# Reshaping a nanobody's grip on a DUF2591 domain protein

The target is a DUF2591 domain-containing protein from Betaproteobacteria; "DUF" marks a domain of unknown function. The binder is a nanobody, a single antibody domain that reaches its target mostly through three loops, CDR1 to CDR3. Both chains are numbered sequentially from their first residue, so the nanobody numbers do not follow an antibody scheme.

Target sequence: MKVSELKDELLDYWVAKANGVIEVHVVDAHCLVDHMPWKPSINWSQGGPIIEREGINLGHSLEAGSENCVAYMRSGRNRQKGLTPLVAAMRCYVDFKFGEEVSD

Starting nanobody: QVQLAESGGGLVQPGGSLRLSCSASGGKKEPDIMGWYRQAPGKQRELVASIFIKRPGITNYADSVKGRFTISRDNVEKRVYLEMNNLKPEDTAVYYCNALVSRKNYWGQGTQVTVSS

Predicted structure:
């Protein structure tokens, strides 16, 4: 599956794996990490620390399209888009760790 | 069906070194993560080291092994290695190879590492 297509609990799952989390539980289309809901793709309190720690750049694309939020690493690599800054940033982080595709 | 086979365990004196090897077979897809876990008697299985297969050089280590252990992968074969240096009695455990493929974890049978005088 392409990282650019990850969303919702699948995106959140791979973000947890990028963090090195061993046990990620998916229940009713939600992720649980340490018995807590894990939603870094929509929850700034969870996604924001990742953006800060990893130095992820956020911006907007000048290109036409529905996914206008852009994220990339300080190197300019791992460029990803999303409907929101968090989605773009979390896809960028997953791309940084796993490349443009995951084995899903 | 991915199958993992470990080798390289054994008995070694404190301060010694061992190299573990894990080979993967039977899968169509490249693993996303491979790594090594260990379990000592009466303890929970714990992560020792992991490597992101598609991003060479991105590795994770347990704090207790940093600077002593090195995980690496073979460029050509589905194989990972764990170089264990300056071994201590507390490193004594069964070491398991792990691979993440299509969000499923696969485990080897384990190889015993014993560090004793």
């Amino acid at each position: 599956m392409k990282v650019s297509e990850l969303k919702d609990e699948l995106l959140d799952y791979w973000v947890a794996k990028a963090n090195g989390v061993i046990e990620v539980h998916v229940v009713d289309a939600h992720c649980l990490v340490d018995h807590m809901p894990w939603k870094p793709s929509i929850n700034w309190s969870q996604g924001g620390p990742i953006i800060e720690r990893e130095g992820i750049n956020l911006g907007h694309s000048l290109e036409a399209g529905s996914e206008n939020c852009v994220a990339y690493m300080r190197s300019g690599r791992n460029r990803q888009k999303g409907l929101t800054p968090l989605v773009a940033a979390m896809r960028c982080y997953v791309d940084f760790k796993f490349g443009e595709e995951v084995s899903d | 069906q991915v199958q993992l086979a470990e080798s390289g365990g054994g008995l070694v004196q404190p301060g010694g070194s061992l190299r573990l090897s894990c080979s993967a077979s039977g899968g169509k897809k490249e693993p996303d993560i491979m790594g090594w876990y260990r379990q000592a008697p009466g303890k929970q299985r714990e992560l020792v080291a992991s490597i992101f297969i598609k991003r060479p050089g991105i590795t994770n280590y347990a704090d207790s092994v940093k600077g002593r252990f090195t995980i690496s992968r073979d460029n050509v074969e589905k194989r990972v290695y764990l170089e264990m240096n300056n071994l201590k009695p507390e490193d004594t455990a069964v070491y398991y190879c792990n691979a993440l493929v299509s969000r499923k974890n696969y485990w080897g049978q384990g190889t015993q590492v014993t560090v004793s005088s």

The site combines three features of the target. One helix offers L10, Y13, W14 and K17, a greasy, aromatic face with a positive charge at one end. A second helix ends in D95, F96, K97 and F98. The chain then runs into a loose tail, G99 to D104, which carries acidic residues. A nearby loop adds I22.

In the starting design, CDR1 and CDR2 covered the second helix and the tail, while CDR3 lay against the first helix. Structures and binding effects here are all computed, and nothing was measured in a laboratory. Each variant below is compared with the parent, meaning the best design so far.

## R55D

With R55D, the predicted hold of the binder on the target loosened greatly. In the parent, R55 in CDR2 formed a salt bridge with target D95, hydrogen-bonded to the backbone of D95 and F96, and lay against F96 and K97. The model found no dependable pose for D55. Swapping a positive charge for a negative one beside D95 probably turned attraction into repulsion. The parent was kept.

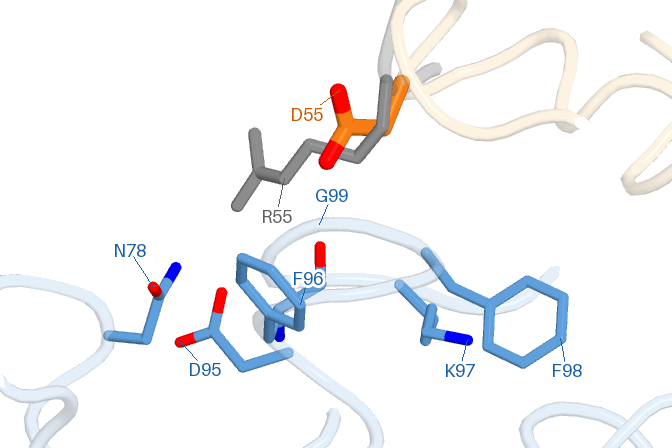
Close-up of R55D near target residues D95, F96, K97 and F98, with the old side chain in gray, the new one in orange and the target in blue. These views use one predicted model apiece and draw its polar contacts as dashes; only those that persist from model to model count as bonds in the text.

## R55K with R103I

Together, R55K and R103I probably impaired binding in the prediction, and by a large margin. R55 held D95 as before, while R103 in CDR3 rested on L10, Y13 and W14 and made a salt bridge with D104. Neither new residue was placed reliably. Isoleucine cannot pair with D104, which may have contributed, but lysine keeps its charge, and the pair does not show which mutation did the damage. The parent stayed.

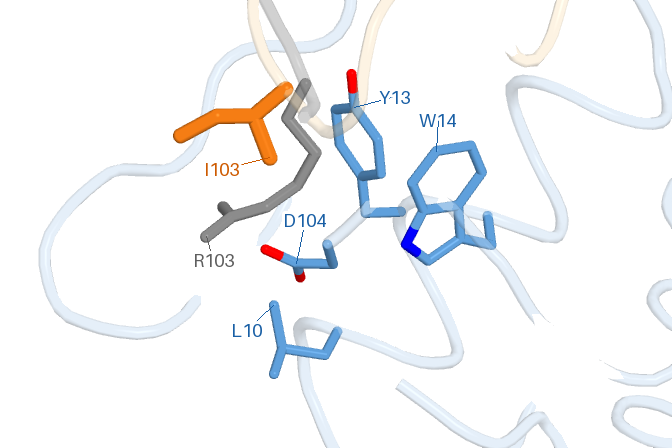
Close-up of R103I near target residues L10, Y13, W14 and D104.

## S102Q

The S102Q change seemed to do nothing to predicted binding. S102, in CDR3, met target S103 twice: through a hydrogen bond from its own backbone, and through one from its side chain to the target's backbone. Q102 kept the first and replaced the second with simple contact against S103. That near-even trade plausibly explains the level result, and the parent was retained.

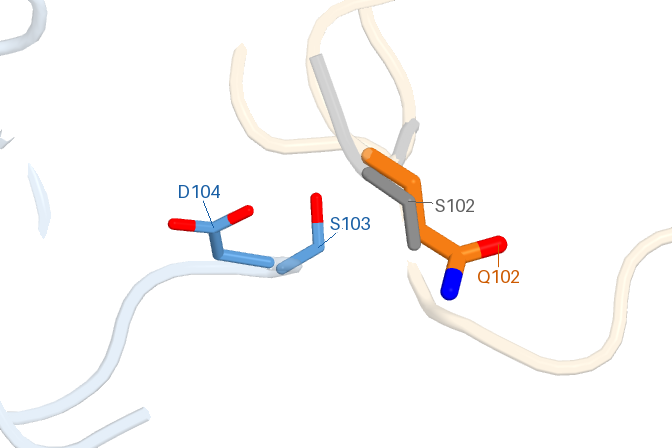
Close-up of S102Q near target residues S103 and D104.

## R55H

For the R55H variant, predicted affinity relative to the parent fell sharply. The arginine's links to D95 and F96 were again at stake, and H55 had no trustworthy placement. Histidine is shorter and mostly uncharged at neutral pH, so it is likely a poor partner for D95. R55 remained in the parent.

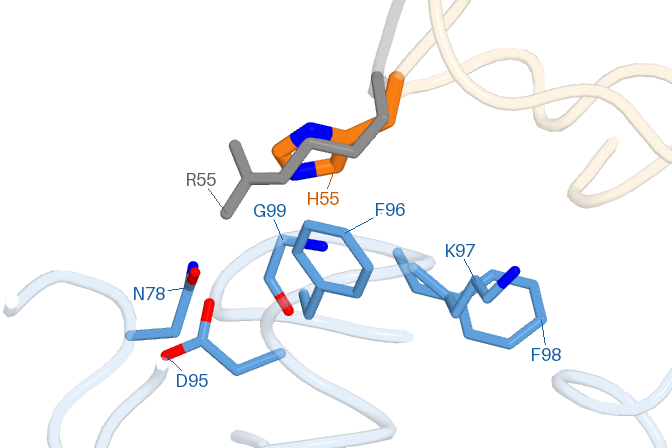
Close-up of R55H near target residues D95, F96, K97 and F98.

## D32F with I33S

With D32F and I33S, the predicted hold on the target loosened greatly. D32, in CDR1, had hydrogen-bonded to S103 and its backbone while touching W14 and F98; its neighbor I33 lay against F98. The modelled pose became unreliable at both positions. Phenylalanine's side chain cannot form those hydrogen bonds, and serine offers F98 little greasy surface, so either change could have hurt. Neither was carried forward.

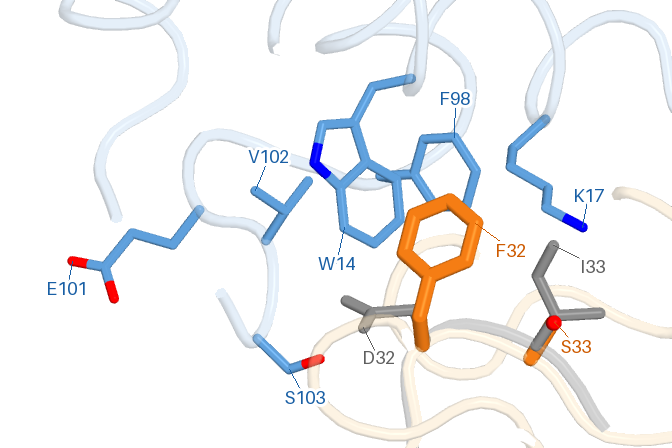
Close-up of D32F and I33S near target residues W14, F98 and S103.

## I58W

I58W probably impaired binding in the prediction, again by a large margin. In CDR2, I58 sat against K97. The model could not settle on a pose for W58. Tryptophan is far bulkier than isoleucine, and the likeliest reading is that this spot lacks room for it. The parent kept I58.

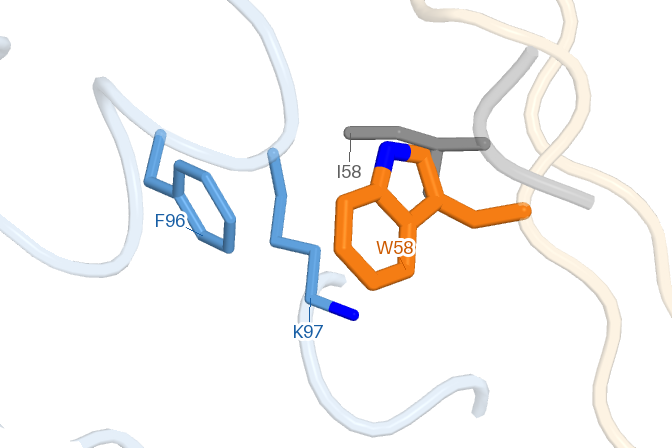
Close-up of I58W near target residues F96 and K97.

## D32N with K54R

The D32N and K54R changes, made together, seemed to help, giving a plain predicted gain. N32 kept its contacts with W14, F98 and S103 and its hydrogen bond to the S103 backbone, but lost a second bond to S103. R54, in CDR2, kept the bond to the E101 backbone and gave up contact with F98. Elsewhere, binder N105 gained a hydrogen bond to the backbone of I22. Removing a negative charge near the acidic tail may have eased repulsion, though the two mutations cannot be separated. Both entered the new parent.

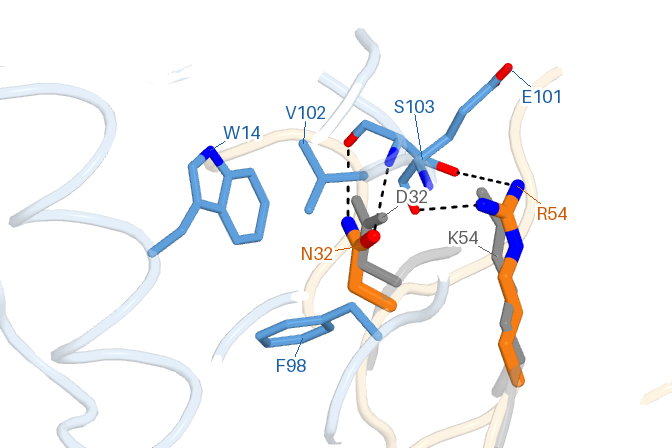
Close-up of D32N and K54R near target residues W14, F98, E101 and S103.

## I33T with F52I

For the variant with I33T and F52I, predicted affinity relative to the new parent fell sharply. I33 touched F98, and F52 in CDR2 covered A18, K97 and F98. Neither replacement had a confident position. Threonine is more polar than isoleucine, and isoleucine lacks phenylalanine's aromatic ring, so this greasy patch was probably less well filled. The parent was unchanged.

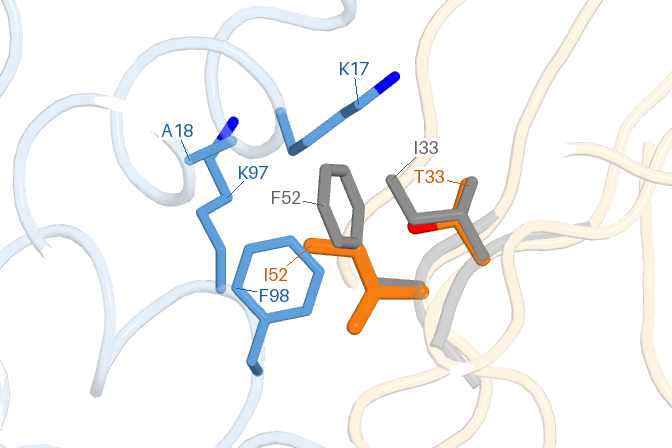
Close-up of I33T and F52I near target residues A18, K97 and F98.

## R54I with R55L

With R54I and R55L, the predicted hold loosened greatly. R54 had bonded to the E101 backbone, and R55 had bridged D95 while bonding to the backbone of D95 and F96. The pose was lost for both. Two greasy side chains cannot replace those charged and polar links, which probably accounts for much of the drop, though the share of each is unknown. Both arginines stayed.

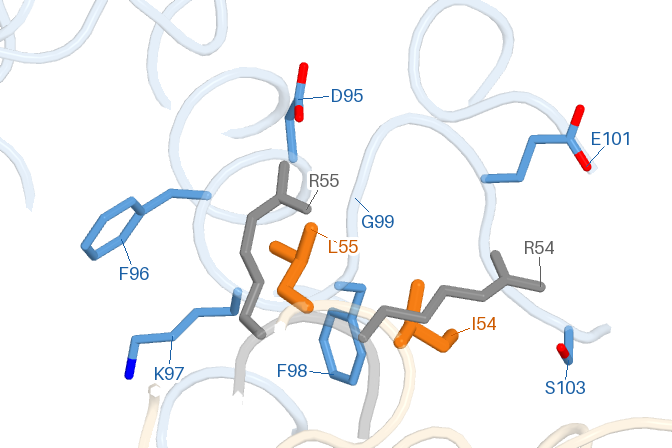
Close-up of R54I and R55L near target residues D95, F96, F98 and E101.

## K29Q with R54K

K29Q and R54K together probably impaired binding in the prediction, to a plain but not drastic degree. K54 kept the bond to the E101 backbone and even regained contact with F98. In CDR1, K29 had hydrogen-bonded to the backbone of D104; Q29 touched S103 instead. Losing a positive charge near D104 may be the cost, but this pairing cannot confirm it. The parent kept K29 and R54.

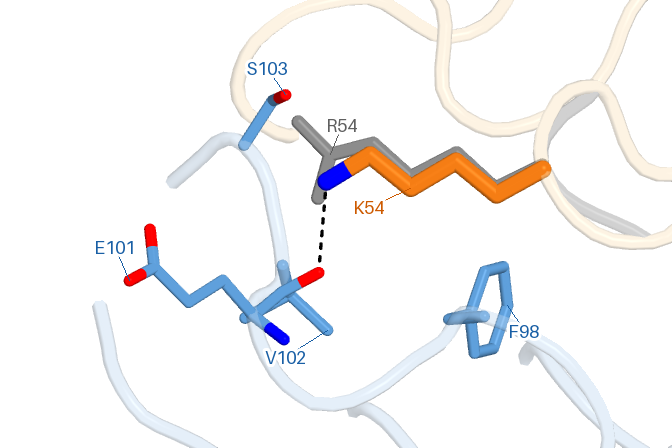
Close-up of R54K near target residues F98, E101, V102 and S103.

## I58L

The I58L change seemed to do nothing to predicted binding. Both I58 and L58 lay against F96 and K97. The two side chains are similarly greasy and the same size, which fits the level outcome. I58 remained.

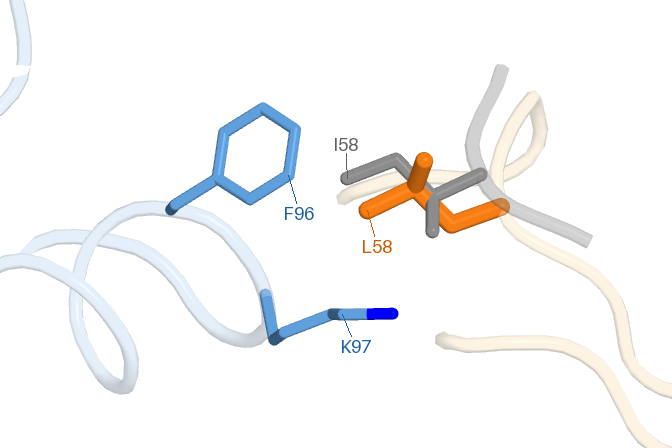
Close-up of I58L near target residues F96 and K97.

## K29Y with F52S

For the variant with K29Y and F52S, predicted affinity relative to the parent fell sharply. K29 supplied the bond to the D104 backbone, and F52 covered A18, K97 and F98. Neither Y29 nor S52 could be placed with confidence. Serine is too small and polar to replace the phenylalanine's contacts, a likely contributor, while the part played by Y29 is unclear. The parent was kept.

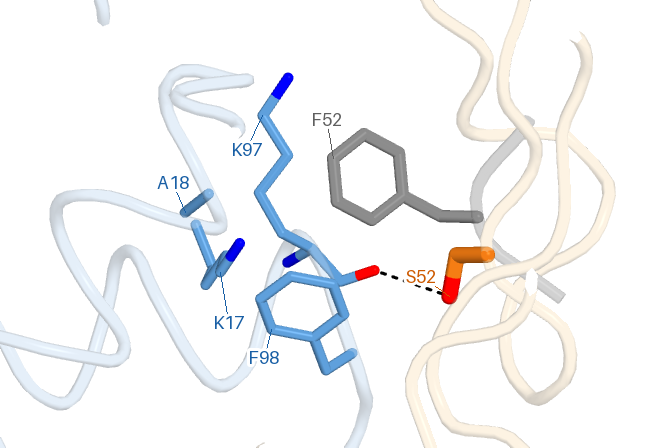
Close-up of F52S near target residues K17, A18, K97 and F98.

## R54K with N98T

With R54K and N98T, the predicted hold loosened greatly. K54 lost the bond to the E101 backbone and only grazed S103. In CDR3, residue 98 brushed I22 both before and after, while R103 gained contact with D104. The lost bond may matter, but these shifts look too small to explain so large a drop. Neither mutation was adopted.

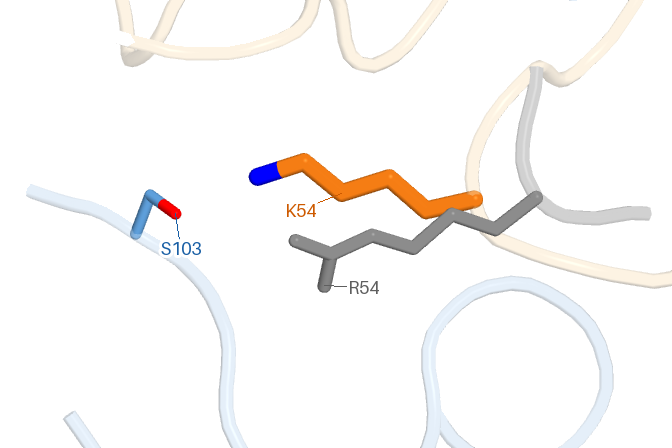
Close-up of R54K near target residue S103, with the old binder laid onto the new pose.

## I58V

I58V probably improved binding in the prediction, by a plain margin. V58 still touched K97 but no longer F96. Around it, Y37 gained a hydrogen bond to the G20 backbone and R55 reached F98 and G99, while N105 lost its contact with I22. A slightly smaller greasy side chain may let its neighbors settle closer. V58 joined the parent.

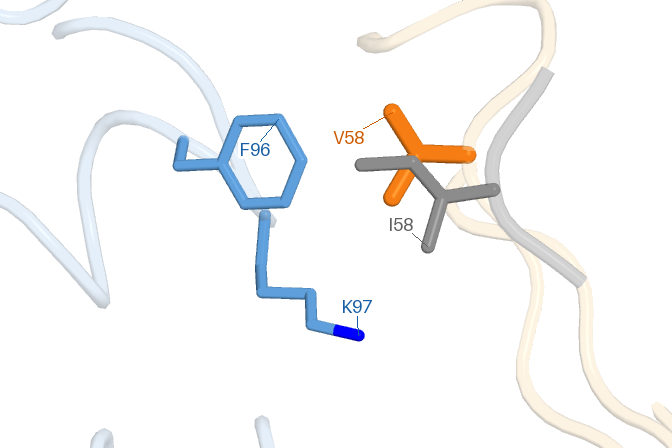
Close-up of I58V near target residues F96 and K97.

## F52L with R54L

The F52L and R54L changes seemed to hurt, and badly, in the prediction. F52 still covered A18, K97 and F98, whereas R54 now made only glancing contact with F98 and the tail. Both leucines lacked a reliable pose. Leucine is greasy but not aromatic, so the loss of the ring at 52 is a reasonable suspect, though not an isolated one. The parent stood.

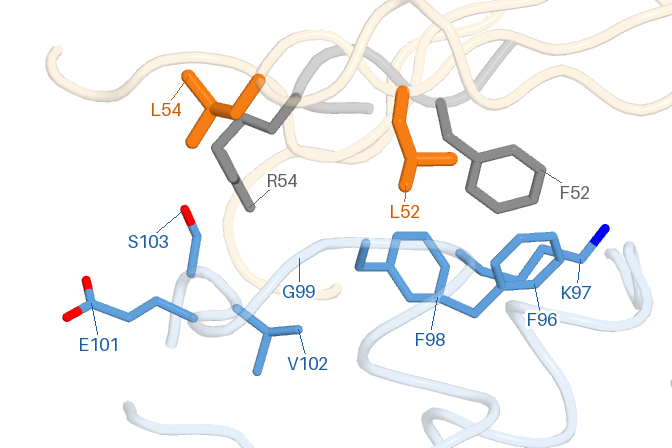
Close-up of F52L and R54L near target residues K97, F98, E101 and S103.

## L100I

For the L100I variant, predicted affinity relative to the parent fell sharply. In CDR3, L100 lay against W14 and K17; I100 kept W14 and lost K17. Isoleucine has the same size and similar greasiness but a different shape, which may fit less well. The one lost contact hardly explains the size of the fall. L100 stayed.

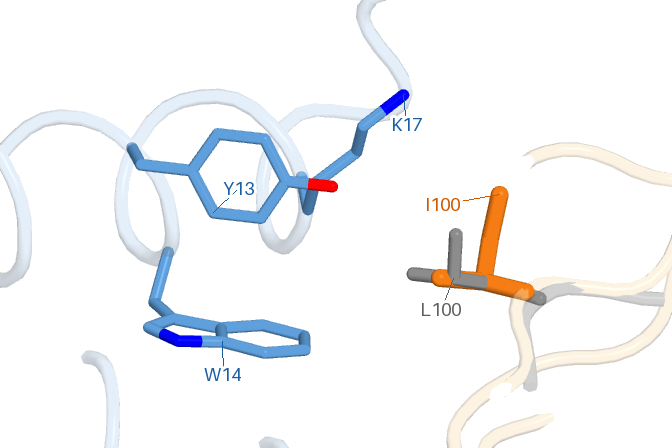
Close-up of L100I near target residues Y13, W14 and K17.

## K104R with N105D

With K104R and N105D, the predicted hold on the target tightened plainly. Residue 104 had no steady target contact before or after. N105 gave up its hydrogen bond to the I22 backbone, and D105 formed a salt bridge with K17. Pairing opposite charges probably helped, although a contribution from R104 cannot be excluded. Both mutations were carried forward.

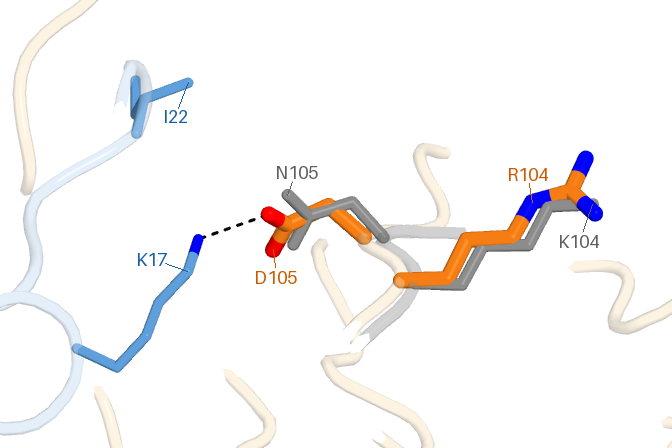
Close-up of K104R and N105D near target residues K17 and I22.

## The final design

That last variant is the best overall, with predicted binding far better than the start. It carries D32N, K54R, I58V, K104R and N105D.

Final nanobody: QVQLAESGGGLVQPGGSLRLSCSASGGKKEPNIMGWYRQAPGKQRELVASIFIRRPGVTNYADSVKGRFTISRDNVEKRVYLEMNNLKPEDTAVYYCNALVSRRDYWGQGTQVTVSS

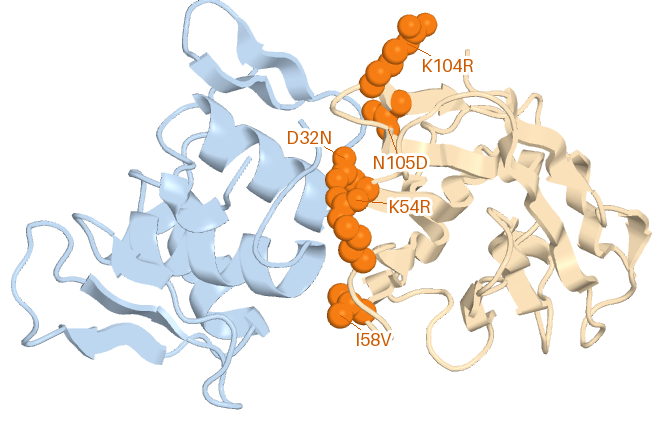
The whole final complex, with the target in pale blue, the binder in pale orange and the side chains that differ from the start as orange spheres.

## What this target wants from a binder

The predictions favor arginine at 55, beside D95 and F96. Aspartate and histidine each scored far worse there alone; lysine and leucine did so only in company. At 58, next to K97, they favor a compact greasy residue: valine came out ahead, isoleucine and leucine were level, and tryptophan was strongly disfavored. Leucine at 100 suits W14 and K17, and even isoleucine was a poor substitute.

Other lessons are less certain because mutations came in pairs. Phenylalanine at 52 and isoleucine at 33 appear to suit the greasy patch around F98, since every replacement tried sat in a much weaker predicted variant. R103, which pairs with D104, also looks worth keeping, as does K29 near the tail. Asparagine at 32 and arginine at 54 arrived together in a better predicted variant, and later swaps of R54 all coincided with predicted losses. Aspartate at 105 offers K17 an opposite charge. Position 102 seems tolerant, at least of glutamine.

The main things to avoid, as the predictions have it, are negative charge facing D95, oversized side chains against K97 and, less certainly, polar replacements in the greasy patch around F98.